Designing a minibinder against prolactin-2A1

The surface this binder covers on rodent prolactin-2A1 is built from helices and a neighbouring loop, with hydrophobic side chains lying among polar and charged ones. The binder is a helical protein of 81 residues. All structures and binding effects here are predicted by computation, and none has been measured.

Target sequence: MQLSITHPCCWTLRLLLVSNLLLWENVALVPTCLVRNGRCFASLEEMLERAVGLSEEISKQALQLFTEFDNQYAQSKQLINKNFKKCHTSSLELPKPSSTSVQTHPITLLKIASKLLSAWKVPLNDLVNNLPSLKDIHPNILSKAREIEAKSAGLLEGVKSILIQMQNGDTEDENYPGWSGLASLQSENEDDRLFAYYNMIRCEGRETQKVETALKMVKCKISNENNC

Starting binder: NDLSLEESLELLSELRAIGVYLFFKAKDDETIEKLIEILRMIEKAMRNVRKDIKDGVDSVSDDDKETIVKAEEMLEKIINS

The predicted pose of the binder on its target:
Amino acid sequence: MQLSITHPCCWTLRLLLVSNLLLWENVALVPTCLVRNGRCFASLEEMLERAVGLSEEISKQALQLFTEFDNQYAQSKQLINKNFKKCHTSSLELPKPSSTSVQTHPITLLKIASKLLSAWKVPLNDLVNNLPSLKDIHPNILSKAREIEAKSAGLLEGVKSILIQMQNGDTEDENYPGWSGLASLQSENEDDRLFAYYNMIRCEGRETQKVETALKMVKCKISNENNC
Amino acid sequence: NDLSLEESLELLSELRAIGVYLFFKAKDDETIEKLIEILRMIEKAMRNVRKDIKDGVDSVSDDDKETIVKAEEMLEKIINS
């Protein structure tokens, strides 16, 4: 029977549980931010710390990937002589740190990070799938690209979870710049193909640094630091 | 004082590694464009020095010596900015 407030034995038991166990251990009426266990603020800071750490790992691996690709291909093919193109996500800019602290809301920063990570999901999959076709590719390049793709996917899930908890509900659909670079990764001209990889790997690293910066700014603001 | 061809190639390789790192880390388009110019200079000098080694030349050309000095100065300015 679904009886409302008129069932006294059920009310008494519920009130005892809420007032005693939930306020003391894990407030059941205040679910946790990550797993709804009643530690919202502590869980948000822990989620942000993990997201920052993961973004730092991805940025470090992006540098290693770029350096390895540069060593194997770019110098011998003089790829630096080509015309470098803007990254497909270059329009997703962060506000300048500390110089315009006025409108840097944590949710805005997290949305930019989410858009960046989302916009790189297909490009990273295209990179991983097409890198094996390069002549004599060093295994370290392949393994690093796969690690970056996997970690970037996990970071996106983490950022979305933080957004859901901070916005008290579902996140809206995100618009982000489209990716059209697959054809260049598959160009029949070897030099054009190698340059497409080189520019793309550079871009992935640069745009990952934006994500790292955004997450660090959010963590700083959540911690109420004065010098963000 | 004067570096051998082999010492000059090693120095150019080190300057290139610094330039590539800065190029990857650069945040603004102006710095990126400067670094591309520097890297092109360094790579050209590296090709010239490699050719001179292969050809049995005894010393670094004046043009390549000038490139090494200029590249060092330009990279130092970017690092210190």

On the binder's first helix, Val20, Phe23 and Phe24 meet the target's Phe66, while Arg16 pairs with the target's Asp70. On its second helix, Ile36, Leu39 and Arg40 gather around Ile80 in the target's loop. Each mutant is made from the running best, initially this design, and compared with it.

What does F23L+F24Q+R40H do? The modelled interface deteriorates sharply. The binder shifts, Leu23 misses the target's Phe66 and Ile80, and polar Gln24 gives up the target's Ala62 and Leu63. His40, shorter than arginine, keeps a hydrogen bond to the target's backbone at Ile80 but loses those at Asn81 and Lys82.

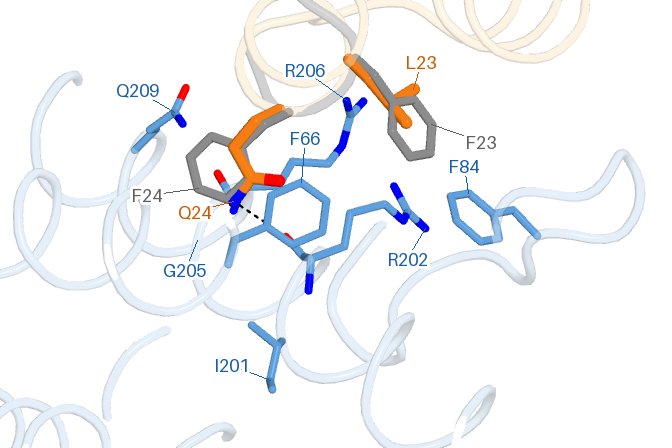
F24Q and F23L near the target's Phe66, Phe84 and Arg202, with old side chains gray, new ones orange and target residues blue. Dashes in these pictures mark polar contacts in a single prediction; the text counts only contacts that most of the models share.

How does F23Y+K27R+R50E fare? Here too the modelled interface deteriorates greatly. Tyr23 adds a hydroxyl in greasy surroundings and loses the target's Ile80 and Phe84. Arg27 keeps its backbone bond to the target's Arg206, and Glu50 makes no lasting contact. As the binder shifts, its Arg40 also loosens its hold on the loop.

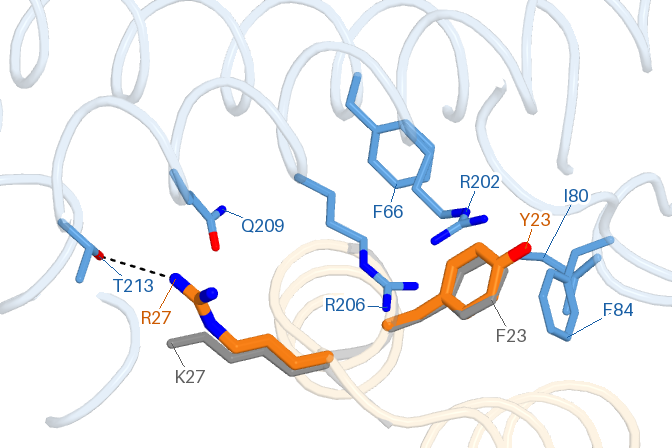
F23Y and K27R with the target's Phe66, Ile80, Phe84 and Arg206.

And F24L+D28R+E43D? A large deterioration of the modelled interface follows, and the binder cannot be placed reliably. Its Phe24 had spanned the target's Ala62, Leu63, Phe66 and Gly205, which leucine may cover less well. Arg28 also brings positive charge toward a basic region, while Asp43 shortens a side chain that touched the target's Ile80.

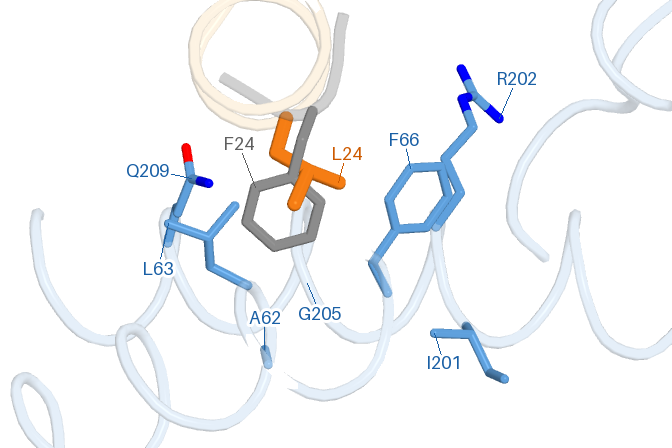
F24L with the target's Ala62, Leu63, Phe66 and Gly205.

What comes of F23Y+A26S+E43L? The modelled interface deteriorates badly, leaving no dependable placement to inspect. Tyrosine again puts a polar group where the binder's Phe23 met hydrophobic partners. But its Ala26, which grazed the target's Arg206, and its Glu43 change too, so the blame cannot be assigned.

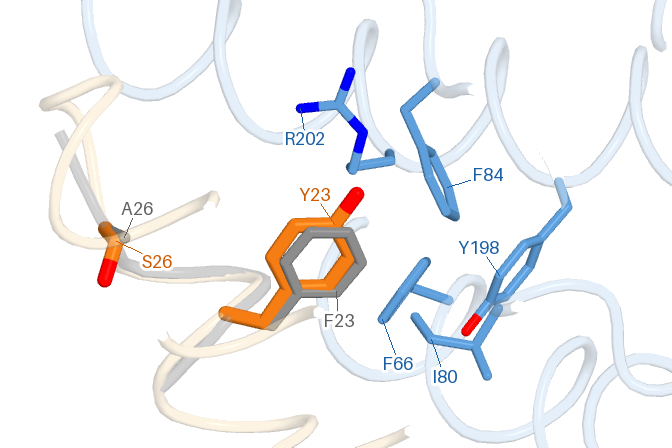
F23Y and A26S with the target's Phe66, Ile80 and Phe84.

Where does F24R+I36S+R40E lead? To a steep deterioration of the modelled interface. The binder docks differently, with Arg24 at the target's Gln165 and Asn168, and neither Ser36 nor Glu40 holds a contact. Stripping out hydrophobic side chains while reversing the charge that faced the loop's backbone probably leaves little to recognize the original site.

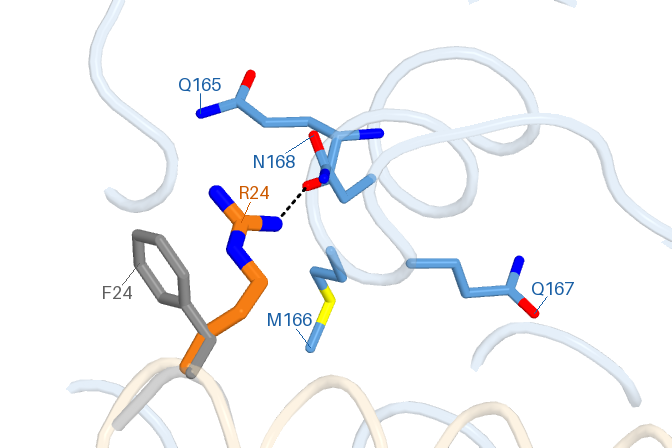
F24R with the target's Gln165 and Asn168.

What about R16H+F24I+D29L? The modelled interface deteriorates severely, and the binder's position becomes uncertain. Histidine is short and mostly neutral, a poor stand-in for Arg16 opposite the target's Asp70. Branched Ile24 lacks the flat ring that met the target's Phe66, and Leu29 removes a negative charge near the target's Lys86.

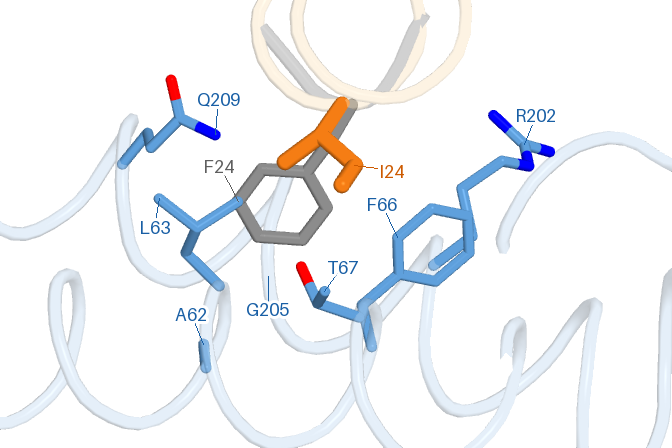
F24I with the target's Ala62, Leu63 and Phe66.

What happens with I32E+L35P+L39I on the second helix? The modelled interface improves greatly, and this mutant becomes the running best. The binder's Ile32 only brushed the target's Arg202 and Arg206, whereas Glu32 forms salt bridges with both. The binder's Asp29 now pairs with Arg202 as well, and its Arg16 gains a hydrogen bond to the target's Gln75, though its Lys27 and Glu43 lose contacts. Ile39 stays against the target's Ile80, and Pro35 has no lasting partner. Charge matching is the likeliest explanation, but no mutation is tested alone.

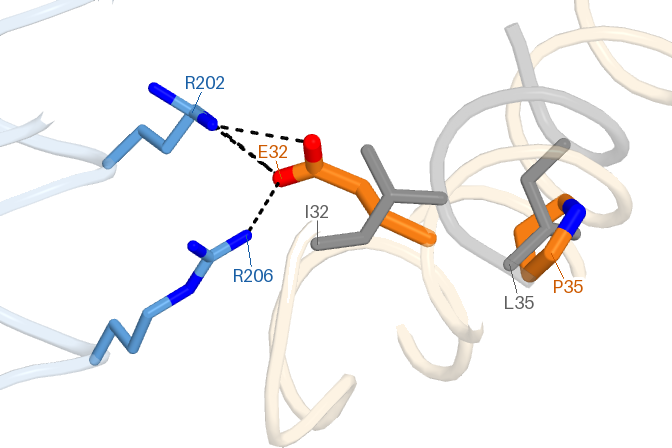
I32E and L35P with the target's Arg202 and Arg206.

How does this new background take F24V+A26S+E43A? The modelled interface deteriorates plainly. Small Val24 retains the target's Leu63 and Phe66 but misses Ala62 and Gly205, suggesting an underfilled site. Ser26 and Ala43 offer little contact, and the shifted binder's Phe23 and Ile36 leave the target's Ile80.

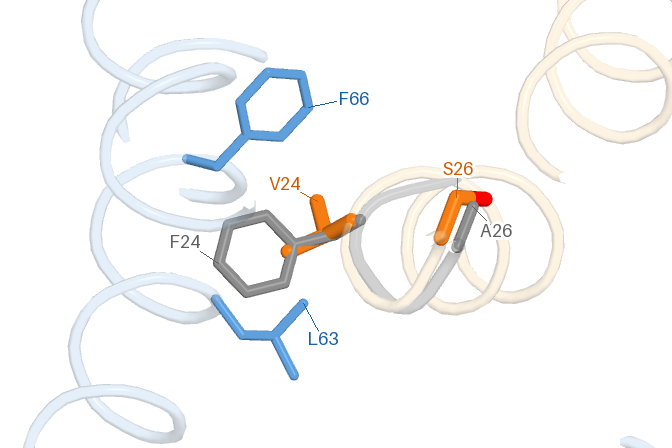
F24V and A26S with the target's Leu63 and Phe66.

What follows from R16Y+F24L+D29L? The modelled interface deteriorates heavily, with no trustworthy docking. The binder's Asp29 had been pairing with the target's Lys86, Arg202 and Arg206, and its Arg16 with the target's Asp70. Neutral replacements cannot form those salt bridges, and the ring at binder position 24 goes too.

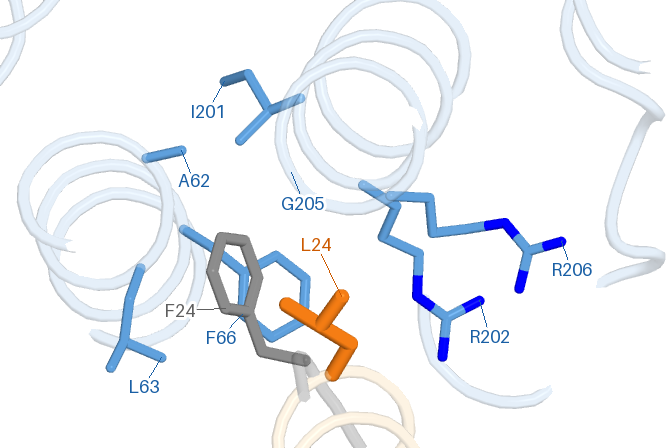
F24L with the target's Leu63, Phe66 and Gly205.

What is the effect of R16K+K25A+I39L? Deterioration of the modelled interface is large. Lys16 keeps the bonds to the target's Asp70 and Gln75, and Leu39 still meets the target's Ile80, but Ala25 drops the target's Gln209. The binder's Tyr21, Phe23 and Phe24 each lose an interaction, and its Glu43 approaches the like-charged Asp70. Scattered small losses may add up.

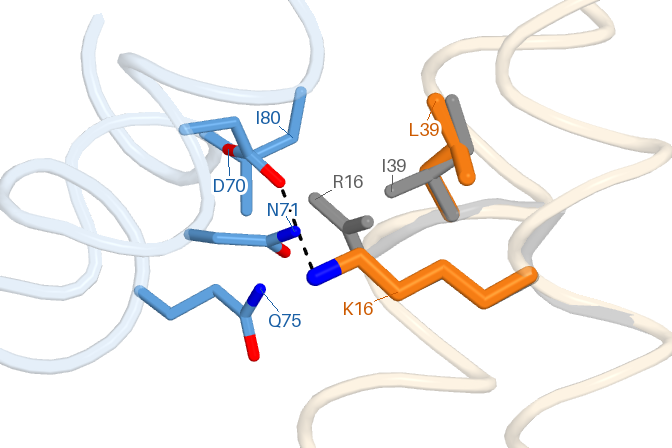
R16K and I39L with the target's Asp70, Gln75 and Ile80.

How about F23L+E32W+I39V? The modelled interface clearly deteriorates. Trp32 spreads over the target's Phe84, Lys85, Lys86 and Arg202, but the glutamate's salt bridges vanish, as does the binder's Asp29 pairing with Arg202. Leu23 misses the target's Phe66 and Ile80, while Val39 keeps Ile80. Bulk at position 32 seems a poor substitute for charge.

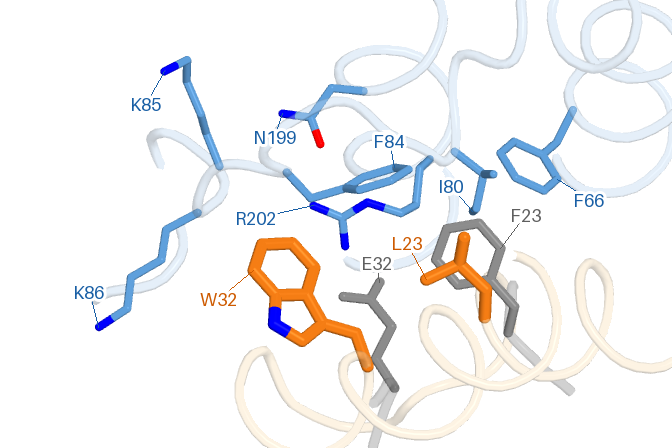
F23L and E32W with the target's Phe84, Lys86 and Arg202.

What does D29Q+I39Y+R40H bring? The modelled interface deteriorates by a wide margin, and no binding arrangement is convincing. Gln29 lacks the charge for the target's basic cluster, Tyr39 may crowd the target's Ile80, and His40 has less reach toward the loop's backbone. Any of these could contribute.

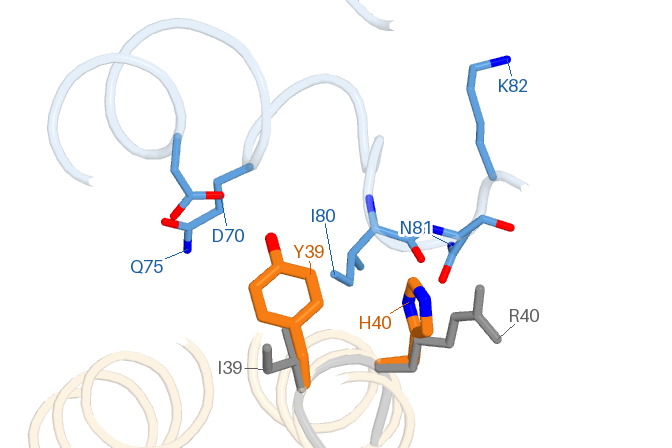
R40H and I39Y with the target's Ile80, Asn81 and Lys82.

And if the first helix carries F23Y+F24M+K25E? The modelled interface deteriorates strongly. Tyr23 gains a hydrogen bond to the target's Arg202 but loses Ile80, flexible Met24 keeps much of the old contact, and Glu25 only skims the target's Gln209. Meanwhile the binder's Asp29 loses its salt bridges to Arg202 and Arg206, perhaps a greater cost than new hydrogen bonds repay.

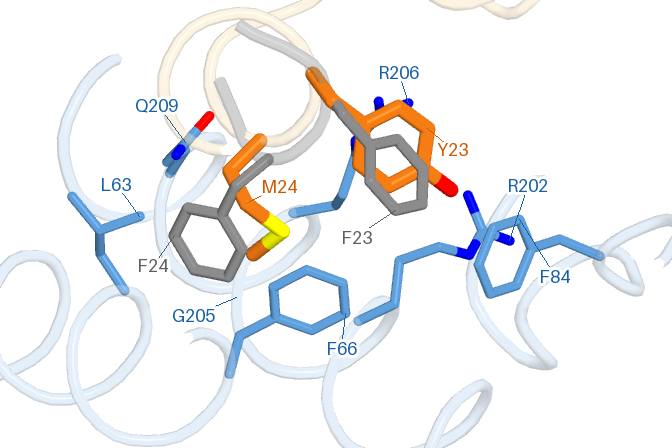
F24M and F23Y with the target's Phe66, Arg202 and Arg206.

What results from D29L+R40Q+R50H? A major deterioration of the modelled interface, with the binder's placement unresolved. Its Arg50 scarcely reached the target's Gln75, so suspicion falls mainly on Leu29, which cannot pair with the basic cluster, and Gln40, shorter and uncharged opposite the loop's backbone.

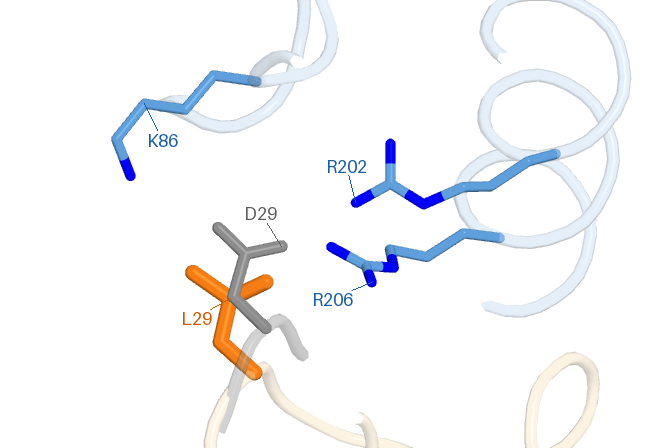
D29L with the target's Lys86, Arg202 and Arg206.

How does E32K+I36V+R40H turn out? The modelled interface deteriorates drastically, and no reliable complex emerges. Lys32 would face the target's Arg202 and Arg206 with a like charge, so repulsion is plausible. Val36 and His40 also shorten side chains that held the target's Ile80.

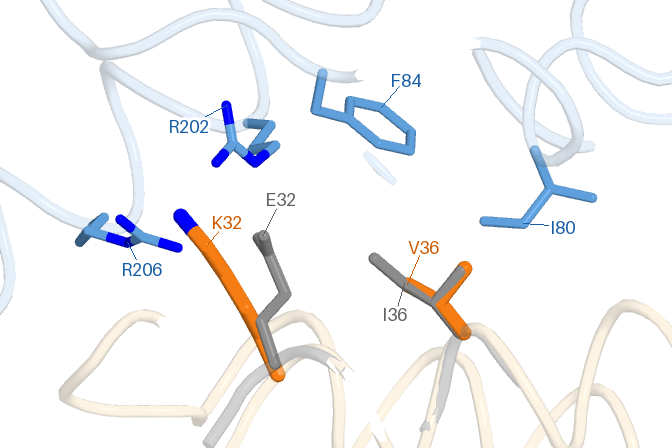
E32K and I36V with the target's Ile80, Phe84, Arg202 and Arg206.

What do we get from F23L+R50A+M74R? The modelled interface improves clearly, making this the running best. Leu23 lies against the target's Phe66 and Phe84, giving up Ile80 and Arg202. The binder's Phe24 gains contact with the target's Gln209, where its Lys25 trades packing for a hydrogen bond. Neither Ala50 nor Arg74 holds the target, and the contacts do not readily explain the gain. Leucine at 23 also appeared in poorer mutants, so its companions evidently matter.

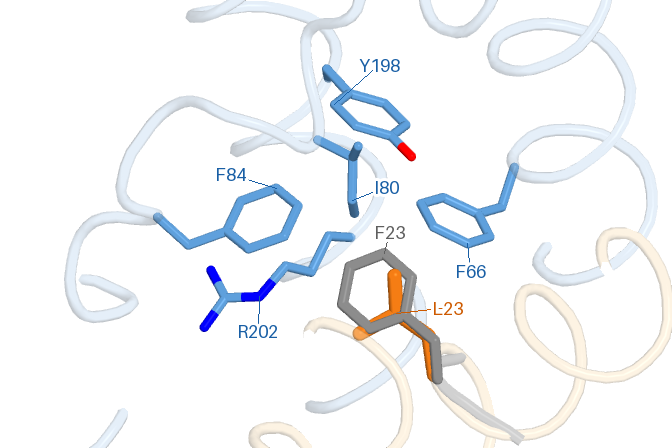
F23L with the target's Phe66, Ile80, Phe84 and Arg202.

What does K25H+R40L+R47S do to that design? The modelled interface deteriorates steeply. The binder shifts, and His25 turns from the target's Gln209 to Leu63. Leu40 still touches the target's Ile80 and Asn81, but its side chain cannot hydrogen bond to their loop, and Ser47 loses the target's Gln78. Hydrophobic contact apparently does not replace these polar links.

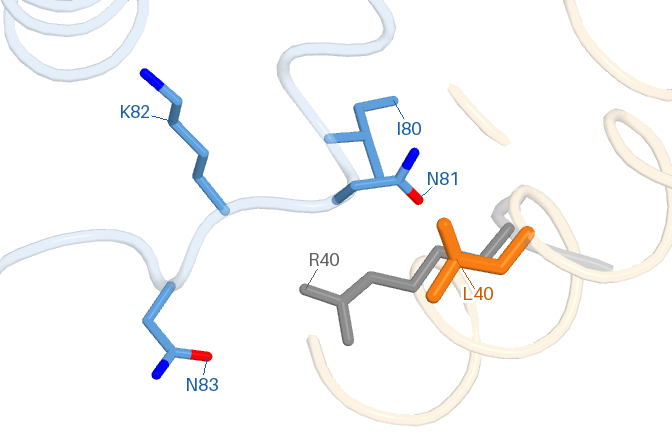
R40L with the target's Ile80, Asn81 and Lys82.

And R16N+D28I+E32Y? The modelled interface deteriorates greatly, and the binder has no credible placement. Asn16 forfeits the salt bridge with the target's Asp70, and Tyr32 those with the target's Arg202 and Arg206. Ile28 removes another negative charge where the binder's backbone bonded to Arg206.

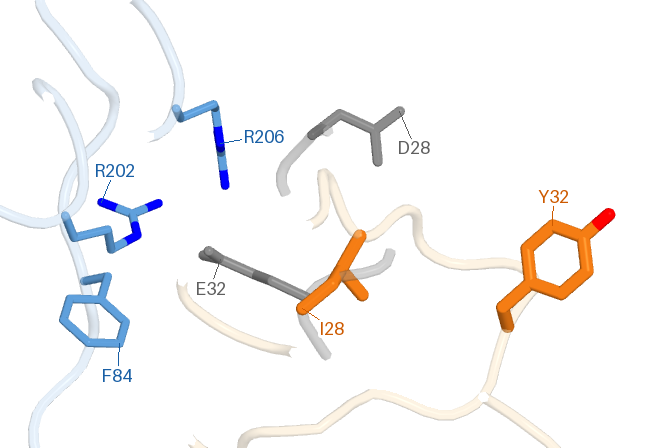
E32Y and D28I with the target's Phe84, Arg202 and Arg206.

The best design overall carries I32E+L35P+L39I and F23L+R50A+M74R. Its modelled interface is confidently predicted and greatly improved over the start.

Final binder: NDLSLEESLELLSELRAIGVYLLFKAKDDETEEKPIEIIRMIEKAMRNVAKDIKDGVDSVSDDDKETIVKAEERLEKIINS

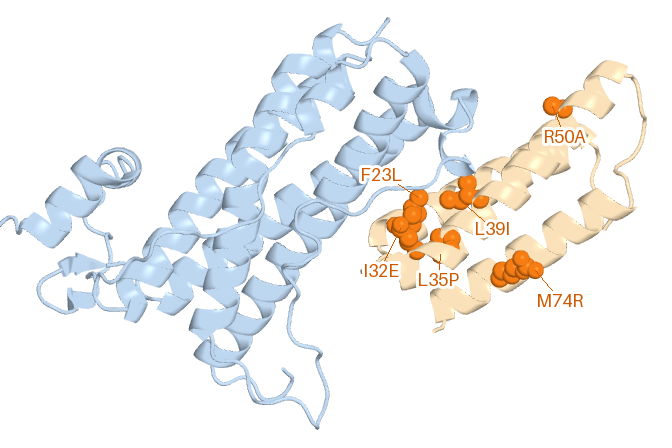
The whole final complex, with the target pale blue, the binder pale orange and side chains that differ from the start as orange spheres.

So what does this target want? Since mutations always came in groups, each preference is an inference. The predictions favor a hydrophobic centre on the binder: Phe24 across the target's Ala62, Leu63, Phe66 and Gly205, supported by Val20, Tyr21 and leucine or phenylalanine at 23, with Ile36 and Ile39 against the target's Ile80.

Around that centre, they favor acidic residues at binder positions 29 and 32, facing the target's Lys86, Arg202 and Arg206. They also favor long, basic hydrogen bond donors on the binder: Arg16 for the target's Asp70 and Gln75, Lys25 for Gln209, Arg40 for the loop backbone and Arg47 for Gln78. They weigh against replacing Phe24 or Arg40, putting tyrosine at 23, and neutralizing or reversing the charges that face the target's basic cluster.